Client: The target is a DUF2642 domain-containing protein from Paenibacillus: MSKNSSSGSRSSGNRSGGGNVQSILSQIGVGTPNIRIRTIGTEHTGVYLGITDGSAIINENGVPRYIKLSKITAVEVGV

The starting antibody Fv, with its heavy (H:) and light (L:) chains each numbered sequentially, is: VH: EVQLVQSGAEVKKPGASVKVSCKASGYSLYGPSFYWVRQAPGQGLEWIGEINLKNGKTNFNEKFKSRATLTVDTSTSTAYLELSSLRSEDTAVYYCARHGKELYWGQGTLVTVSS VL: DIQMTQSPSSLSASVGDRVTITCKASQNIFEALAWFQQKPGKAPKGLIYSYKKLYSGVPSRFSGSGSGTDFTLTISSLQPEDFATYYCQQQFNAPRTFGQGTKVEIK

Structure prediction before any mutation:
């Protein structure tokens, strides 16, 4: 019997770059500290504040950073 | 499912120190930090501080920063709160909690400070 | 430090009543608001995270709403097991402060 490949993700719209990252981030509670979001050429570390209008929000030292989901290359927990 | 088990109740004299332990067991994908919270009798909840289990980095409520030490032992998945220079107003139940998507709480440790 | 102000400090209600508890933050905390229930002699129990999302196993009669600085916990039909003290907590910045609590008592 073949294993279930988990191909049944129903991320909204399956838009480029947004679906898998959004699913991963939805497993992280708003208010979780020590989260790093990486993009090409930059990163932001702080408290995860959720997703709004296609962007993940990190409170980085009191400054909310809005990072488009399509630009995110990695999400790190416990940094 | 994460379970947090704390050390037993303590009775201390003013000026002493106390060290409360919190052992985590069970599965957790997204809970790298331990919180410490206390509750004096008949009072509300007061946040003490947090520590990152993976790298030991801390954040404190300034009220406690000079007297509180947070540590972890990753080999036993145990977090510790040490509070020094105890006063009678430090009498409280001390809770650990593990931050993640949901917050899991220990059962609490009563610390009584009396002369 | 972000101050969290709950209202009311206590209330009396009957089984079946709709209960609302408010929590006001001294600054914008976005969605980083949690609600906890505590019964005497017990550790707090999570009800709501991310201001409106229910913890696993929490009955649907509990709901959260609000925005930025003003948040509400609603119990649509109070049950005997809901008599407890309720706390909000902001998770935006350390120190992750709590409201002073709201005691819900049987009328």
């Amino acid at each position: 019997m073949s294993k279930n490949s988990s191909s049944g993700s129903r991320s909204s719209g399956n838009r480029s770059g947004g679906g898998n990252v959004q699913s991963i981030l939805s497993q992280i509670g708003v208010g979780t500290p020590n989260i790093r979001i990486r993009t090409i050429g930059t990163e932001h570390t702080g408290v995860y504040l959720g997703i709004t209008d296609g962007s993940a929000i990190i409170n980085e030292n009191g400054v909310p950073r809005y990072i488009k989901l399509s630009k995110i290359t990695a999400v790190e927990v416990g940094v | 499912e994460v379970q947090l088990v704390q050390s037993g109740a303590e009775v201390k004299k003013p000026g002493a120190s106390v060290k409360v332990s919190c052992k985590a067991s069970g599965y957790s994908l997204y809970g790298p930090s331990f919180y410490w919270v206390r509750q004096a009798p008949g009072q509300g909840l007061e946040w003490i501080g947090e520590i990152n289990l993976k790298n030991g980095k801390t954040n404190f409520n300034e009220k406690f920063k000079s007297r509180a030490t947070l540590t972890v032992d990753t080999s036993t998945s145990t977090a510790y709160l040490e509070l020094s220079s105890l006063r009678s107003e430090d009498t409280a139940v001390y809770y650990c909690a593990r931050h993640g998507k949901e917050l899991y709480w220990g059962q609490g440790t009563l610390v009584t400070v009396s002369s | 430090d972000i101050q969290m102000t709950q209202s009311p400090s206590s209330l009396s209600a009957s089984v079946g009543d709709r209960v609302t508890i408010t929590c006001k933050a001294s600054q914008n905390i976005f969605e980083a608001l949690a609600w906890f229930q505590q019964k005497p002699g017990k550790a707090p129990k999570g009800l709501i995270y991310s201001y409106k999302k229910l913890y696993s196993g929490v009955p649907s009669r509990f709901s959260g709403s609000g925005s930025g600085t003003d948040f509400t916990l609603t119990i649509s039909s109070l049950q005997p097991e809901d008599f407890a003290t309720y706390y909000c907590q902001q998770q935006f910045n350390a120190p992750r402060t709590f409201g002073q609590g709201t005691k819900v008592e049987i009328k």

Consultant: All structures and outcomes here are model predictions, and none is an experimental measurement.

Client: What does H:Y30K + H:N52Y + H:H99N do?

Consultant: H:Tyr30 in CDR-H1 rests on target Gln27. H:Asn52 in CDR-H2 grazes target Asn34, Gly78 and Val79, and H:His99 in CDR-H3 grazes target Gly31 to Pro33. The combination is predicted to weaken binding. No reliable pose emerges to single out a cause, and the starting design remains the current lead.

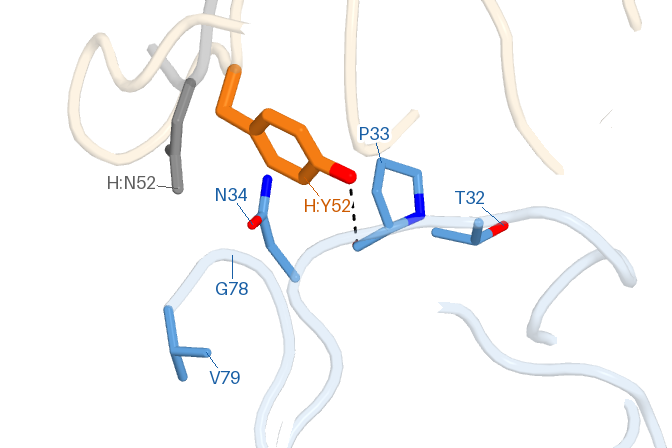
H:N52Y is shown near target Asn34, Gly78 and Val79, with the old side chain gray, the new one orange and target residues blue. Dashes in these pictures mark polar contacts in a single prediction; the description keeps to bonds found in a majority of the models.

Client: And L:Q91F + L:A94T, in CDR-L3?

Consultant: L:Gln91 brushes target Val30, Gly31 and Val47, while L:Ala94 has no stable contact. The calculation strongly favors this pair, which becomes the current lead. L:Phe91 lies against target Val30, Gly31 and Leu49, and L:Thr94 skims target Pro33. The ring probably suits this nonpolar patch better than an amide does. The pose also moves, trading two hydrogen bonds for new ones from H:Lys57 to the target Val79 backbone and L:Glu31 to target Thr52.

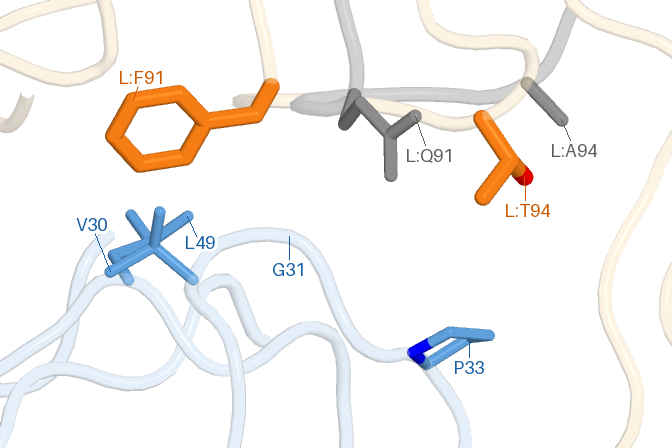
L:Q91F + L:A94T is shown with target Val30, Gly31, Pro33 and Leu49.

Client: What about H:H99Q + L:F91Q?

Consultant: H:His99 now sits against target Gly29, and L:Phe91 covers that patch. Binding is predicted to weaken sharply. In a shifted pose, H:Gln99 only grazes target Thr32 and Pro33, and L:Gln91 keeps just target Gly31. Losing the ring may contribute, but the two effects are not separated.

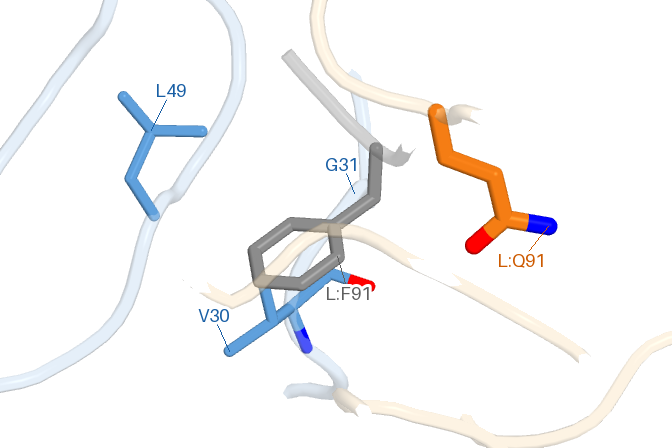
L:F91Q is shown with target Val30, Gly31 and Leu49.

Client: How does L:F91M fare alone?

Consultant: It replaces the ring touching target Val30, Gly31 and Leu49, and is strongly disfavored by the calculation. Methionine keeps only target Gly31, the pose moves, and H:Lys57 loses its hydrogen bond. Being hydrophobic is apparently not enough here.

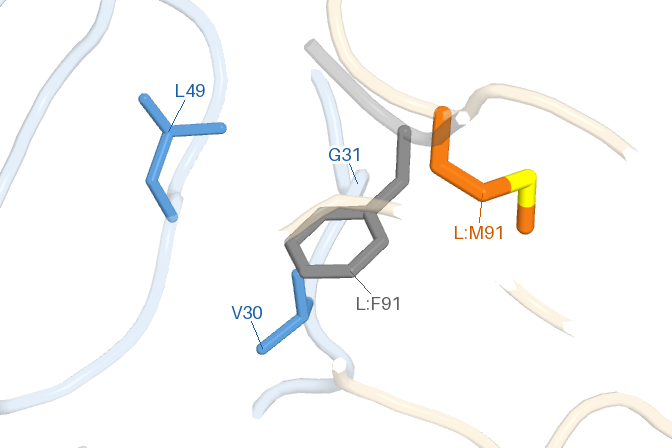
L:F91M is shown beside target Val30, Gly31 and Leu49.

Client: And L:F91I?

Consultant: Replacing the same ring with isoleucine is predicted to weaken binding greatly. The pose is uncertain, but a short, branched chain may be unable to cover the patch as a flat ring does.

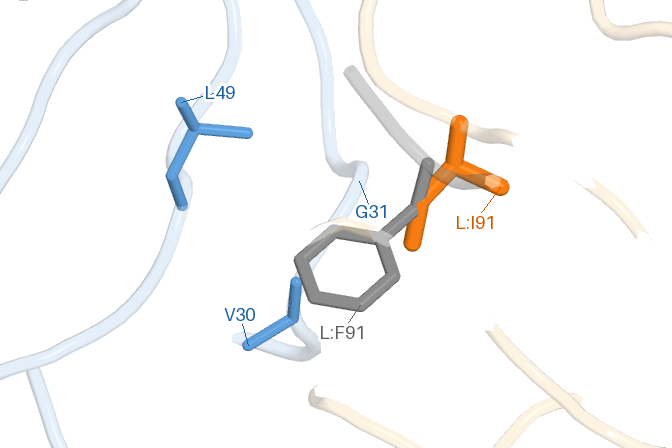
L:F91I is drawn with target Val30, Gly31 and Leu49.

Client: What happens with H:K57R + L:E31D?

Consultant: H:Lys57 in CDR-H2 touches target Val79 and hydrogen-bonds to its backbone, while L:Glu31 in CDR-L1 bonds to target Thr52. The calculation heavily disfavors the pair and yields no dependable pose. Both charges are preserved, so altered reach or shape at either position may be responsible.

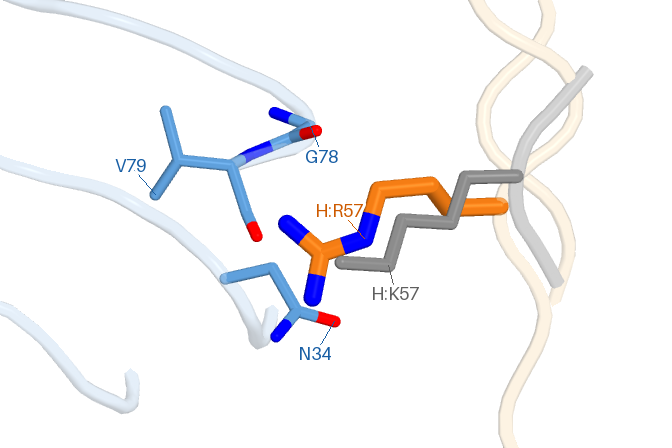
H:K57R, overlaid on the earlier pose, is shown with target Asn34, Gly78 and Val79.

Client: What about H:K101I?

Consultant: H:Lys101 in CDR-H3 leans on Gln27 in a target helix. Much weaker binding is predicted, with no trustworthy pose. A long, charged side chain may suit this polar neighbor better than a branched, nonpolar one.

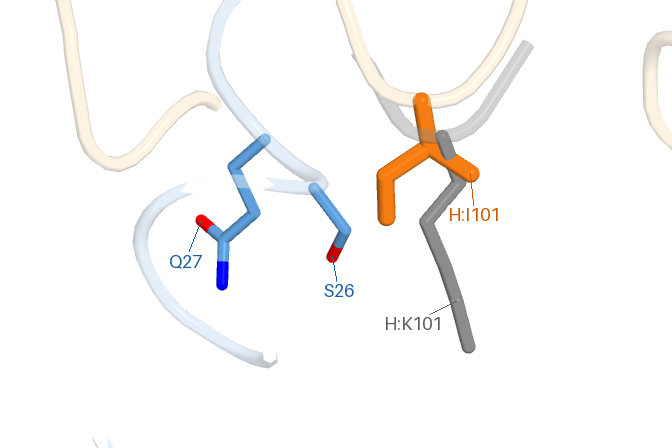
H:K101I is shown near target Ser26 and Gln27.

Client: And L:S50A?

Consultant: L:Ser50 in CDR-L2 lightly touches target Val30 and Leu49. Removing its hydroxyl is strongly disfavored by the calculation. Alanine has no lasting target contact, but so small a loss hardly explains the result.

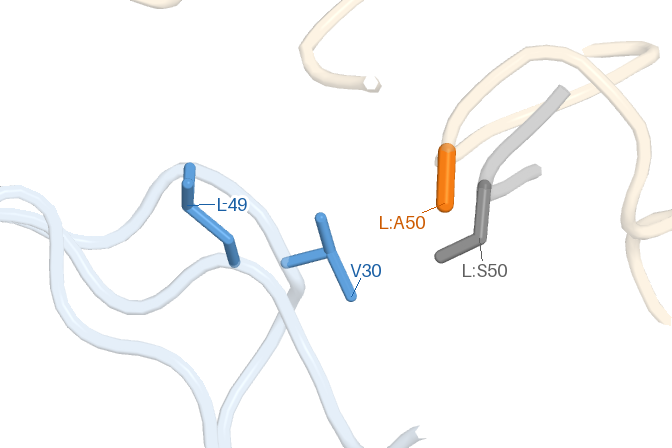
L:S50A is shown with target Val30 and Leu49.

Client: How about L:S50T + L:F91M?

Consultant: The serine and the ring both meet target Val30 and Leu49. Together, the substitutions are predicted to weaken binding markedly. L:Thr50 presses against target Val30, but L:Met91 again keeps only target Gly31, and the pose shifts. Threonine evidently fails to make up for the missing ring.

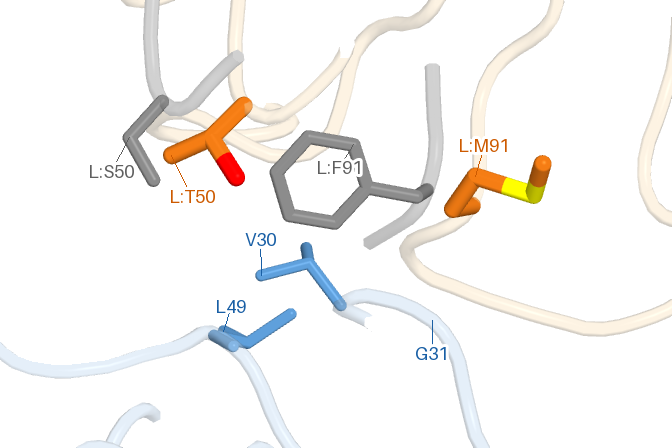
L:S50T + L:F91M is shown with target Val30, Gly31 and Leu49.

Client: What does L:Y49R do?

Consultant: L:Tyr49 is a framework residue lying against target Val30. The calculation strongly disfavors arginine and cannot settle on a pose. A charged group is probably a poor replacement for a ring beside valine.

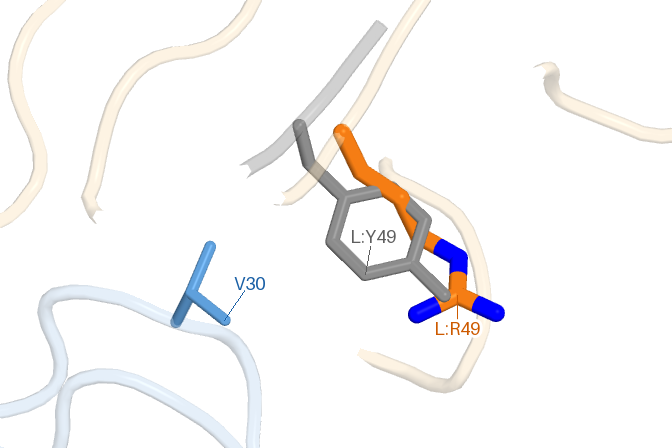
L:Y49R, overlaid on the earlier pose, is shown with target Val30.

Client: And H:K54R?

Consultant: H:Lys54 in CDR-H2 just brushes target Val77. This substitution is predicted to strengthen binding, and the design becomes the current lead. H:Arg54 hydrogen-bonds to target Ser12, perhaps through its longer reach, and L:Arg96 regains a bond to the target Gly31 backbone.

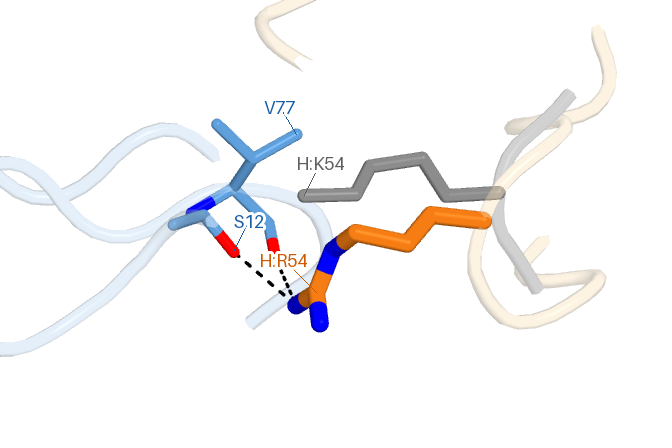
H:K54R is shown with target Ser12 and Val77.

Client: What about H:Y30V + L:R96K?

Consultant: H:Tyr30 now grazes target Gln27. L:Arg96 in CDR-L3 touches target Gly31 and hydrogen-bonds to the backbone of both it and target Val30. The pair is predicted to weaken binding substantially. The pose moves, H:Val30 rests on target Gln27, and L:Lys96 bonds only to target Gly31. Arginine's forked tip may bridge the two backbone sites better, though H:Val30 could also contribute.

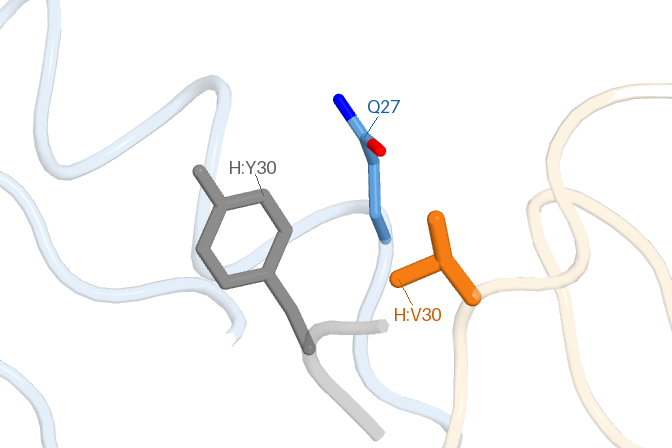
H:Y30V is shown with target Gln27, the old binder overlaid on the new pose.

Client: How does H:S28L + H:Y30G + L:Y49V fare?

Consultant: H:Ser28 in CDR-H1 has no stable contact, H:Tyr30 skims target Gln27, and L:Tyr49 meets target Val30. This design is heavily disfavored by the calculation. Neither H:Leu28 nor H:Gly30 engages the target, while L:Val49 still touches target Val30. The contacts explain little, though removing two rings may reduce coverage.

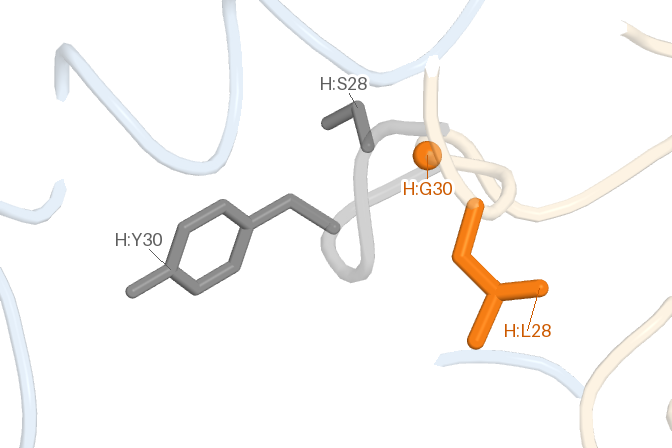
H:S28L + H:Y30G is shown with the old binder overlaid on the new pose and no target residue close enough to draw.

Client: And H:G100A?

Consultant: H:Gly100 in CDR-H3 passes lightly over target Gln27 to Gly29. Adding a methyl is predicted to weaken binding. H:Ala100 meets target Gln27 and H:Lys101 gains a backbone bond to target Ser26, but L:Arg96 loses its bond to target Gly31, and H:Lys57 leaves target Asn34. Glycine may let the loop sit more compatibly with those other contacts.

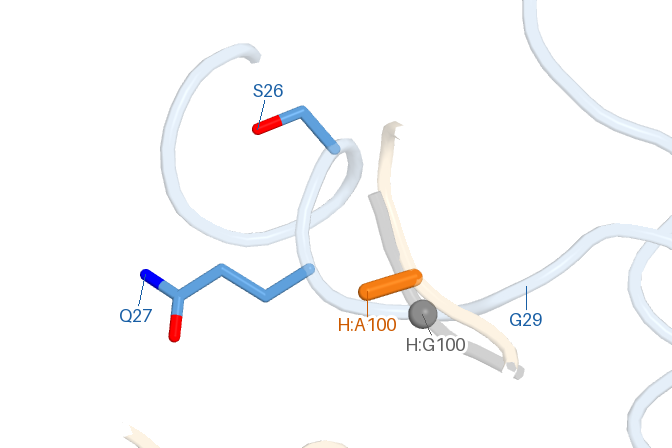
H:G100A is shown with target Ser26, Gln27 and Gly29.

Client: What about H:S33Y + L:F91Y + L:F92S?

Consultant: H:Ser33 in CDR-H1 brushes target Thr32, and L:Phe91 covers its usual patch. L:Phe92 spans target Leu49, Asn59, Gly62 and Pro64, with its backbone bonded to that asparagine. The calculation predicts far weaker binding. In a shifted pose, H:Tyr33 touches target Thr32 and Pro33 and bonds to target Asn34, while L:Tyr91 preserves the ring contacts. L:Ser92 adds a bond to target Asn59 but loses the broad packing, a plausible but unproven cause.

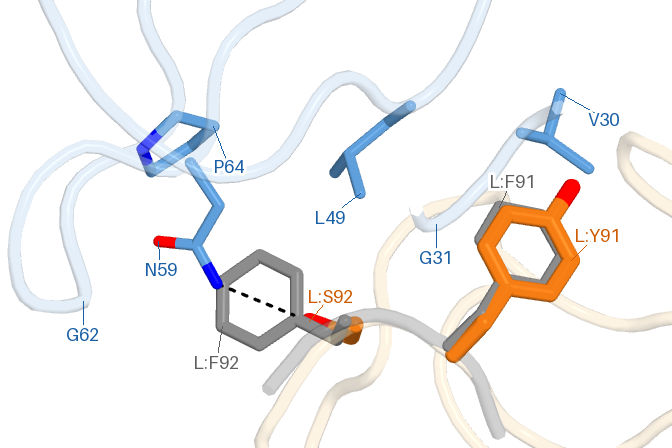
L:F91Y + L:F92S is shown with target Val30, Gly31, Leu49, Asn59, Gly62 and Pro64.

Client: And H:Y30L + H:G31P?

Consultant: Both of these CDR-H1 residues graze target Gln27. The pair is strongly disfavored by the calculation. H:Leu30 skims target Gln27 and Ile28, and H:Pro31 meets target Val77. Proline may constrain the loop: the pose shifts, separating L:Glu31 from target Thr52 and L:Phe92 from target Pro64.

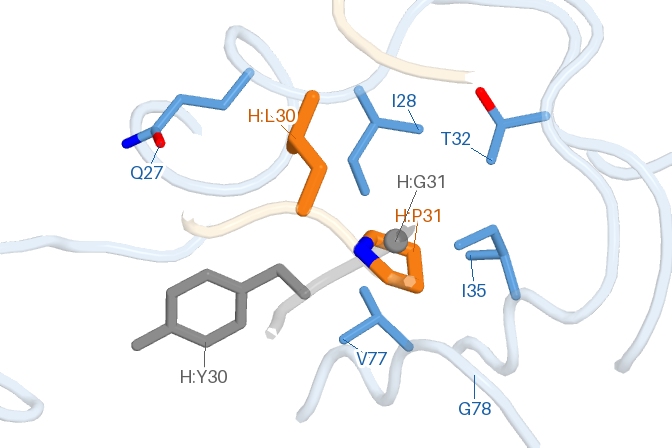
H:Y30L + H:G31P is shown with target Gln27, Ile28 and Val77, the old binder overlaid on the new pose.

Client: What does H:K57R + H:H99N + L:N93T do?

Consultant: H:Lys57 touches target Asn34 and bonds to the target Val79 backbone. H:His99 rests on target Gly29, and L:Asn93 in CDR-L3 bonds to target Asn59. The calculation favors this design, making it the current lead. H:Arg57 keeps its contacts and adds target Gly78, while L:Thr93 merely grazes target Asn59. H:Asn99 adds hydrogen bonds to target Thr32 and the target Val30 backbone, suggesting that a compact amide fits this loop. Both heavy-chain substitutions appear in earlier disfavored combinations, so context seems to matter, and none earns sole credit.

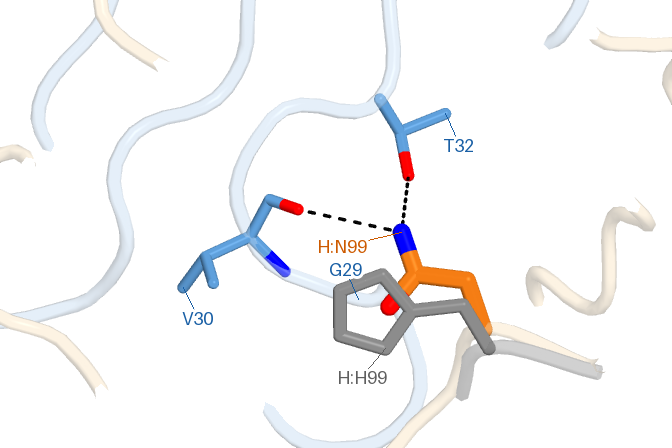
H:H99N is shown with target Gly29, Val30 and Thr32.

Client: Which design is best overall?

Consultant: That one, predicted to bind far more strongly than the start, with a confidently modelled interface. It carries H:K54R + H:K57R + H:H99N + L:Q91F + L:N93T + L:A94T: VH: EVQLVQSGAEVKKPGASVKVSCKASGYSLYGPSFYWVRQAPGQGLEWIGEINLRNGRTNFNEKFKSRATLTVDTSTSTAYLELSSLRSEDTAVYYCARNGKELYWGQGTLVTVSS VL: DIQMTQSPSSLSASVGDRVTITCKASQNIFEALAWFQQKPGKAPKGLIYSYKKLYSGVPSRFSGSGSGTDFTLTISSLQPEDFATYYCQQFFTTPRTFGQGTKVEIK

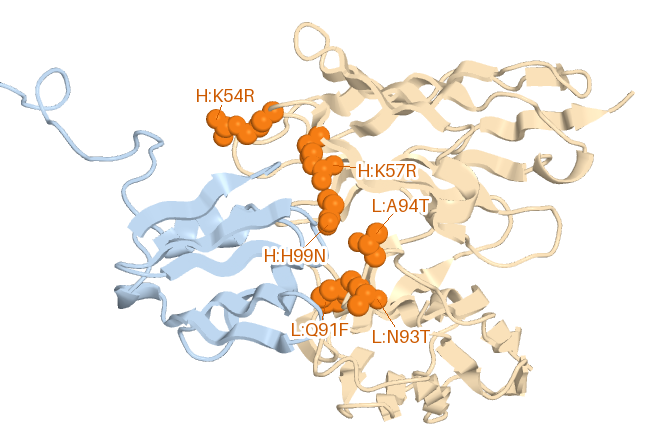
The final complex is shown with the target pale blue, the binder pale orange and the substituted side chains as orange spheres.

Client: So what does this target want?

Consultant: The predictions favor aromatic rings over its nonpolar surface: most clearly L:Phe91 on target Val30, Gly31 and Leu49, flanked by L:Tyr49 and L:Phe92. They also favor hydrogen bonds to its exposed backbone, from L:Arg96 and H:Asn99 around target Val30 and Gly31, and from H:Asn55 and H:Arg57 at target Gly78 and Val79. L:Glu31 supplies a polar partner for target Thr52. Arginine is preferred at H:54, although its bond to target Ser12 is not among the final contacts.

The calculation argues against methionine or isoleucine at L:91, arginine at L:49, alanine at L:50 or H:100, and isoleucine at H:101. Replacing H:Tyr30 is disfavored too, though only seen in combinations. Above all, the predictions discourage gaining one local contact at the cost of the ring packing and backbone bonds elsewhere.